A minibinder on a DUF2771 protein from Streptomyces

The binder covered a surface of a Streptomyces DUF2771 domain-containing protein made of loops, short strands and neighbouring helices, where leucines and aromatic rings lay among polar and charged groups. All structures and binding outcomes here were computed, and none was tested by experiment.

The target sequence: MTAISTSRGRRAIRTAATVGAVSLGLVVLSACEKPTPNAHFTLGSSTTSPEAAGDCYGHGETLGAEQAEQCLTAATDVPVFDYRTGDEFRIGVDPKVADSGWLLFVNDNPLEYQRFTSTYRTLSGDLLWSLSQNAVQQSGDGTLRISVAEVTEDFSLDKLTEIAQTEGQQAVQTALYDSVKGVWNAELSPADED

The starting binder: DDDIKKLFNNPEFEKIFDFLDRIKNDVDDDDIKIVRKFFAQFPMFFQYIYNKIMGGGDSDDDDEKIFDELFEPYDDDVKKQLKIVIKIIKKNQ

Backbone model:
């Protein structure tokens, strides 16, 4: 609603000086807030390129295990795509994220433990359907949350395996989350809502 | 070592653990290490590939094309491991 609720509001909107002052104010606020890298989510011809939400980007530092877990499992305002059988999903990341390395998560679980360093990844429609069927079987809901997790350059499966041997499964999960530097989420909902 | 079960506390992988236990005495040690390493690196992709092959699906050519495309962004070592993994799963249905 671009409501001009008062005559004062209408007069303010009419002046170029008022528009200029608002624009300058927005520039000052933007200069104080550092942007994050983008993830680039594409389903068919639809693309959304969000920054990391809220406190889900560490600006060169890890988030800490508790914060990383919240970003991966409890995110809000996630871009939503309506997907159909046969659709493929493309995930891109800005070069800075690729240089550090990243993992994909599906519904809170890593899709892979191999640190990925290319700028894009495609998930085929057959894979997405298989993941959706597993989700239906577990929760009754075929919705998939796809998460990009930027990780530290020294992230390795070998380190997690050593932790599993010496400290156990809970410590593995903590170390995994402790490696996370940023999180970007998208949600794939089955079309038709049937 | 092969502490894969300690890494993954996930009942979804039980069929794969059973498969790995079943073939460990019938497949040479080098190939077993490759299969186990690939599963540890790509557990959900391995599960997808395993289910697709064991399900007796449609054309083998179509399936292998899909698997190749899924791993296209990865280096040659991963692609070589993928081919060994597919071969081992198919031989031990």

A script chose the mutations, and each round was compared with the baseline, the best design up to that point. The binder had 93 residues, so every residue numbered above 100 is the target's; lower numbers are the binder's unless stated otherwise.

The first round combined Pro43→Met and Phe45→Trp in the binder's fourth helix. The proline had rested on Tyr113, and the phenylalanine against Leu111, Glu112, Arg121 and Leu127. The result was a large predicted loss, and the variant could not be placed reliably on the target. The larger side chains may have crowded the interface, though neither could be blamed separately.

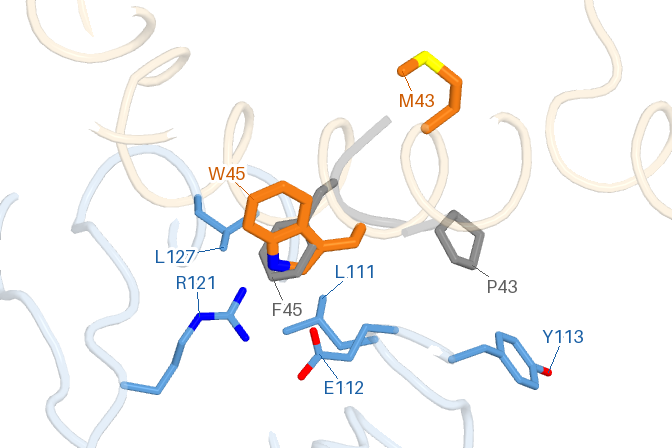
Phe45→Trp and Pro43→Met near Leu111, Tyr113 and Leu127, with the variant laid onto the earlier pose; old side chains are gray, new ones orange and target residues blue. These views use one predicted model apiece and draw its polar contacts as dashes; the text follows the consensus of the predictions, so the two can differ.

Round two made Tyr74→Arg, at a loop residue that had hydrogen-bonded to Glu112 and Arg121 and touched Gln114 and Phe116. This variant was expected to be a stronger binder and became the baseline. The arginine hydrogen-bonded to Thr117, while Glu12 and Lys15 gained hydrogen bonds to Asn134. A flexible, charged side chain may have suited this polar edge better than a ring.

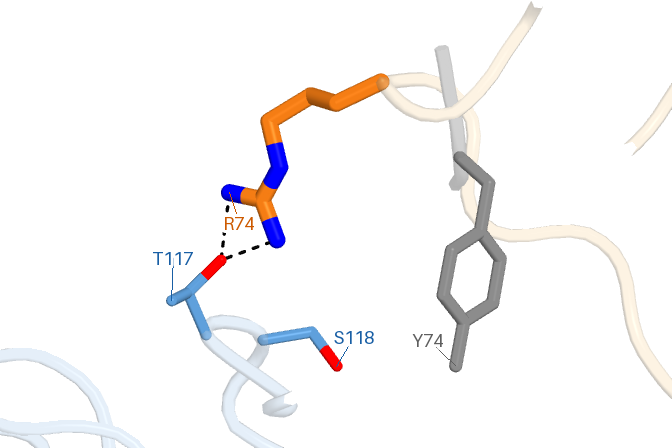
Tyr74→Arg beside Thr117 and Ser118, with the old binder laid onto the new pose.

Round three paired Lys6→Arg with Gln41→Leu. Lys6, in the first helix, had touched Ala164; Gln41, in the third, had lain against Leu157 and bonded backbone to backbone with Tyr113. Together the mutations were expected to hurt. Leucine kept the glutamine's contacts and arginine reached the backbone of Ala164 and Gln165, but Glu12 and Lys15 let go of Asn134, which may have offset the new bonds.

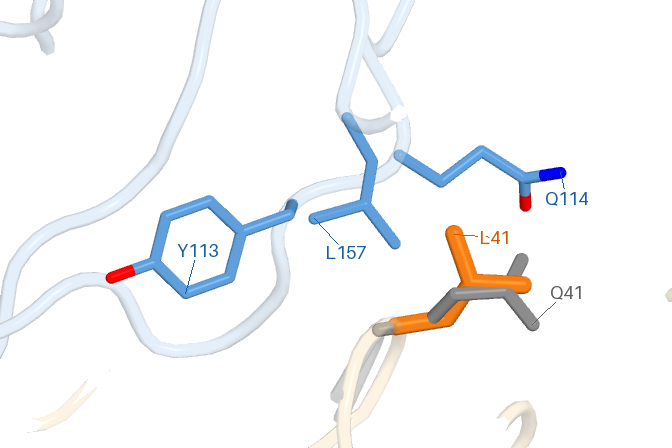
Gln41→Leu among Tyr113, Gln114 and Leu157.

In round four, Gln41→Leu was joined by Phe13→Tyr, at a loop position with no lasting target contact. Predicted binding was about unchanged, and the baseline stayed. The tyrosine found no steady partner either, while leucine retained the contacts with Tyr113 and Leu157 and added Gln114.

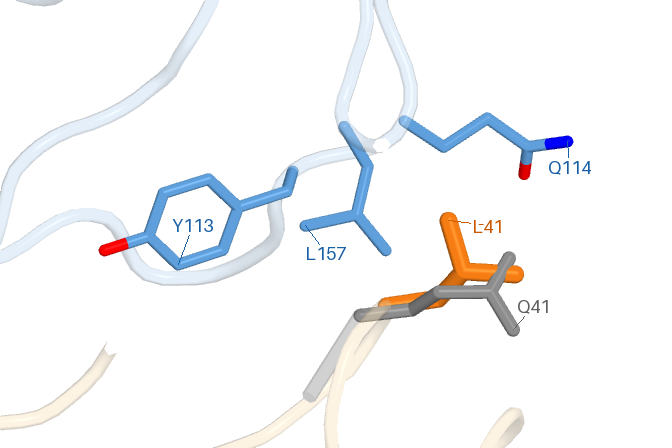
Gln41→Leu with Tyr113, Gln114 and Leu157 nearby.

Round five tried Gln41→Asn with Pro11→Leu, replacing a loop proline that had touched Gln138. There was no clear predicted gain or loss, so neither was kept. Leu11 reached Gln137 as well, and the shorter Asn41 lost Leu157 but held the bond to Tyr113. That bond used only backbone atoms, which probably explained why it survived different side chains.

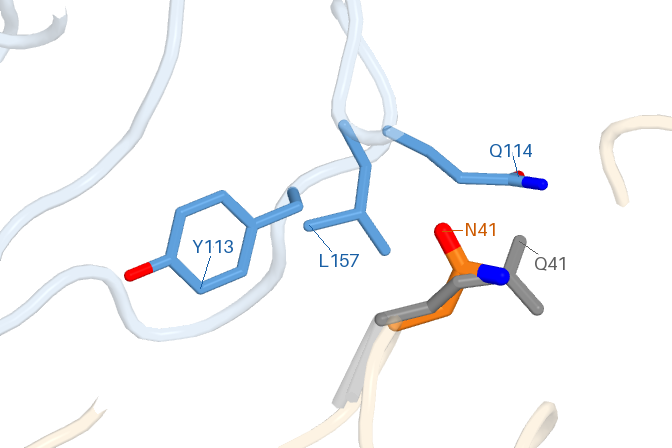
Gln41→Asn next to Tyr113, Gln114 and Leu157.

Round six brought Lys6→Glu and Pro43→Gln. The lysine had met Ala164, and the proline Leu111 and Tyr113. A large predicted loss followed. Glu6 only grazed Gln169, and Gln43 kept Tyr113 but lost Leu111. Either the charge reversal or the removal of a rigid, nonpolar ring could have been responsible.

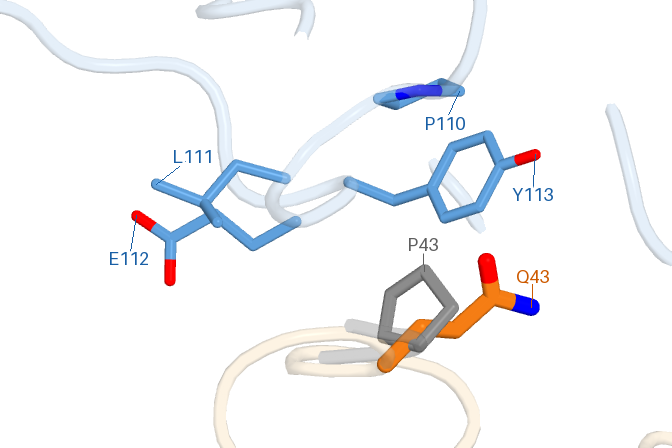
Gln/proline position 43, showing Pro43→Gln beside Pro110, Leu111, Glu112 and Tyr113.

Round seven isolated Gln41→Leu, at the residue that met Tyr113 and Leu157. The variant was expected to be a weaker binder. Leucine preserved both contacts, so its immediate surroundings did not explain the result. Farther away, Glu12 and Lys15 lost Asn134, but that had also happened without penalty in round four.

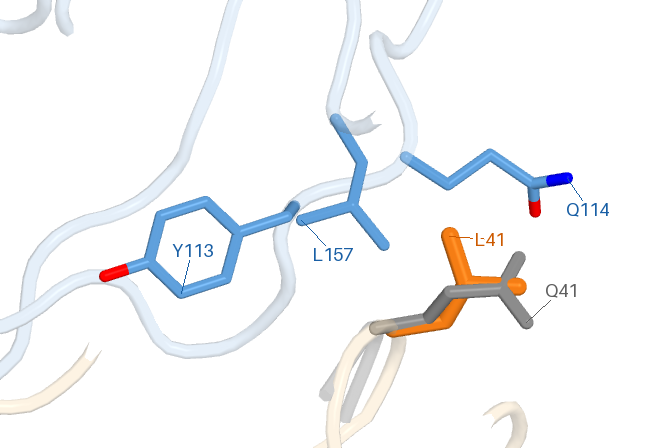
The single mutation Gln41→Leu near Tyr113, Gln114 and Leu157.

Round eight made Phe45→Ala, removing a ring that in this baseline lay against Leu111 and Leu127. This mutation alone was expected to hurt badly. Alanine made no steady contact with the target, and its methyl group probably left bare the hydrophobic patch that the ring had covered.

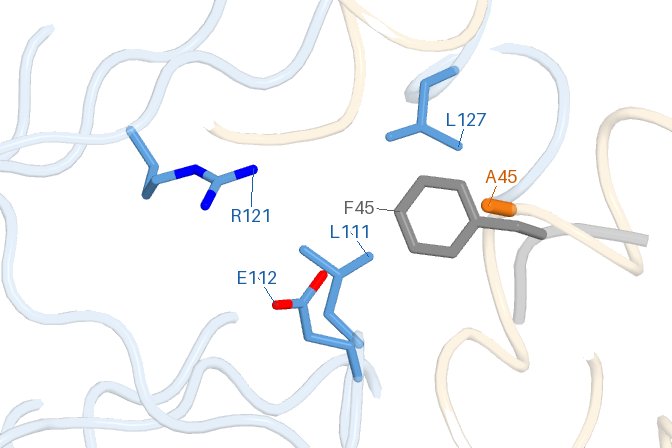
Phe45→Ala facing Leu111, Glu112, Arg121 and Leu127.

Round nine combined Pro11→Asp, beside Gln138, with Tyr48→Trp. The tyrosine, in the fourth helix, had leaned on Asp126 and Leu127 and formed a backbone hydrogen bond with Ser130. The pair gave a predicted loss. Asp11 still met Gln138 and tryptophan touched the same residues as tyrosine, but the Ser130 bond disappeared and Lys52 left Asp126. The bulkier ring may have fitted less well, although the aspartate could also have contributed.

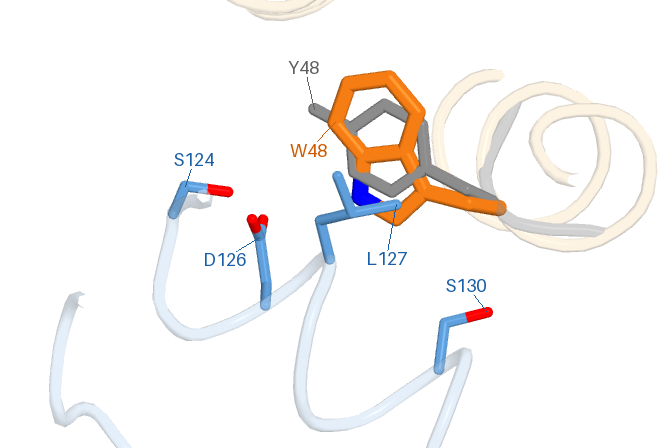
Tyr48→Trp against Asp126, Leu127 and Ser130.

Round ten introduced Lys15→Ile and Glu72→Arg. Lys15, in the second helix, had hydrogen-bonded to Asn134 and Gln137, and the loop residue Glu72 had formed a salt bridge with Arg121. The new design was expected to be a weaker binder. Isoleucine had no lasting contact, and Arg72 merely brushed Arg121 and Thr122. Lost hydrogen bonds and the meeting of like charges were both plausible causes.

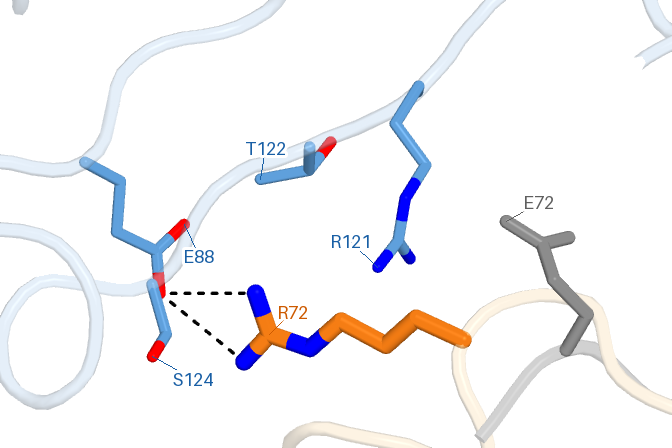
Glu72→Arg near Arg121, Thr122 and Ser124, with the old binder laid onto the new pose.

Round eleven changed the binder's fifth helix with Glu69→Met and Leu70→Phe. The glutamate had hydrogen-bonded to Arg121 and Ser124 and touched Leu127, whereas the leucine had only skimmed Arg121. These mutations were expected to hurt. Methionine made faint contact with Ser124 and Leu127, and phenylalanine gained nothing, suggesting that polar bonds had been given up without compensating burial.

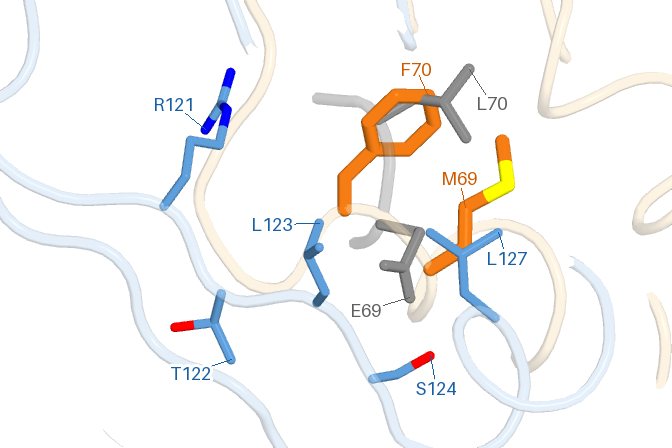
Glu69→Met and Leu70→Phe alongside Arg121, Ser124 and Leu127.

Round twelve made Tyr48→Thr, at the ring that covered Asp126 and Leu127 and whose residue bonded to Ser130. The outcome was a predicted loss. Threonine hydrogen-bonded to Ser130 but no longer reached Asp126 or Leu127, so it was probably too small to cover this face of the target helix.

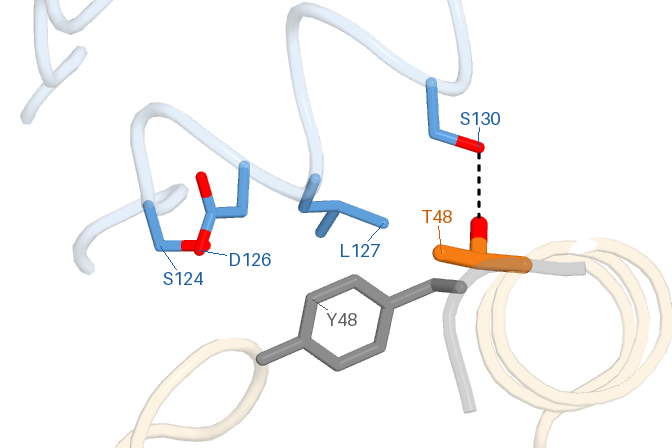
Tyr48→Thr opposite Asp126, Leu127 and Ser130.

Round thirteen paired Asn9→Lys with Met44→Leu. Asn9, in a loop, had only grazed Asn109, Gln169 and Gln173; Met44, in the fourth helix, had nestled among Val106, Asn109, Pro110, Leu111 and Leu131. The pair produced a predicted gain and joined Arg74 in a new baseline. The pose shifted, with lysine forming a salt bridge to the target's Glu69, hydrogen-bonding to Tyr177 and touching Gln173. Leucine kept the methionine's neighbours. The lysine's reach and the leucine's more compact shape could each have helped.

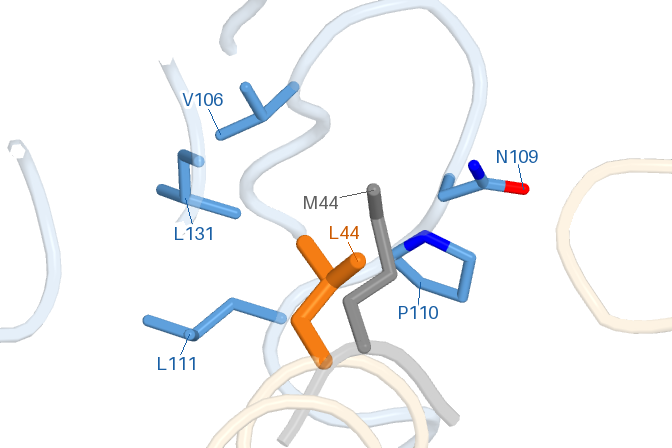
Met44→Leu among Val106, Asn109, Pro110, Leu111 and Leu131.

Round fourteen applied Lys9→Asn and Gln41→Leu. The lysine had engaged the target's Glu69, Gln173 and Tyr177, and Gln41 now touched Gln114 while still bonding to Tyr113. The variant was expected to be a much weaker binder. Asn9 met only Gln169, and Leu41 traded Gln114 for Leu157. Losing the salt bridge probably mattered, but the second mutation prevented a firm attribution.

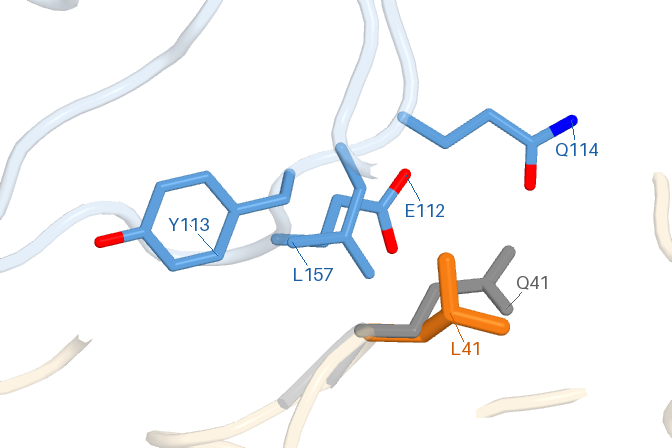
Gln41→Leu near Glu112, Tyr113, Gln114 and Leu157.

Round fifteen combined Glu12→Gln, at a loop residue hydrogen-bonded to Asn109, with Gln41→Leu beside Tyr113 and Gln114. The predicted loss was large. Both new residues kept the old contacts, and leucine added Leu157, so the cause was not evident locally. Elsewhere, Phe8 lost Pro110, Leu70 lost Leu111 and Arg121, and the binder's Glu69 came near the like-charged Asp126, hinting at poorer seating overall.

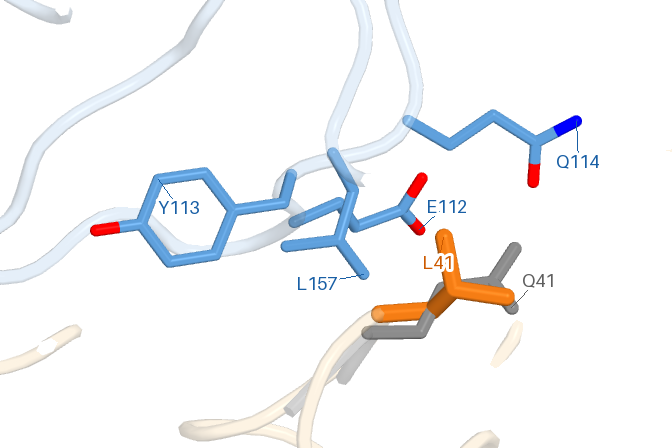
Gln41→Leu alongside Tyr113, Gln114, Leu157 and Glu112.

The best design was that of round thirteen, carrying Asn9→Lys, Met44→Leu and Tyr74→Arg. It was expected to be a much stronger binder than the start, with a confidently modelled interface.

Its sequence: DDDIKKLFKNPEFEKIFDFLDRIKNDVDDDDIKIVRKFFAQFPLFFQYIYNKIMGGGDSDDDDEKIFDELFEPRDDDVKKQLKIVIKIIKKNQ

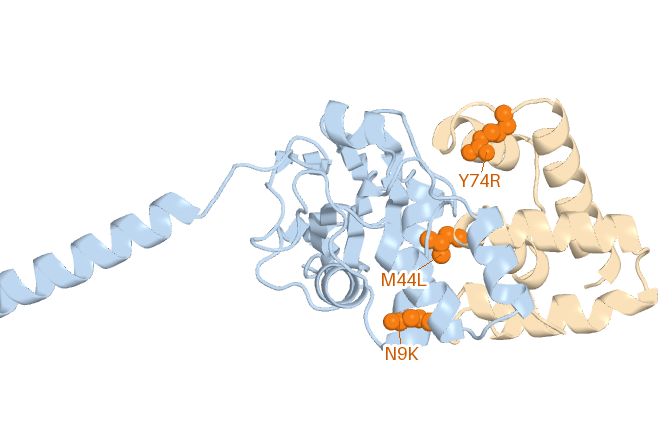
The whole final complex, with the target pale blue, the binder pale orange and the side chains that differ from the start as orange spheres.

The predictions favored a hydrophobic centre on the target's Pro110, Leu111, Leu127 and Leu131, covered by proline at binder position 43, leucine at 44 and tyrosine at 48. They also favored phenylalanine over alanine at 45, although that ring made no steady contact in the final pose. Around the centre, they favored long, positive side chains: Lys9 facing the target's Glu69, and Arg74, which ended in a salt bridge with Glu112. Lys6 bonded to the target backbone at Ala164 and Glu167, and Gln41 paired its backbone with Tyr113. The predictions disfavored shrinking the rings at 45 and 48 and, in most settings, leucine at 41. Enlarging those rings, replacing Pro43, and reversing or removing the charges at 6, 9, 12, 15, 69 and 72 also accompanied predicted losses, though only in paired mutations.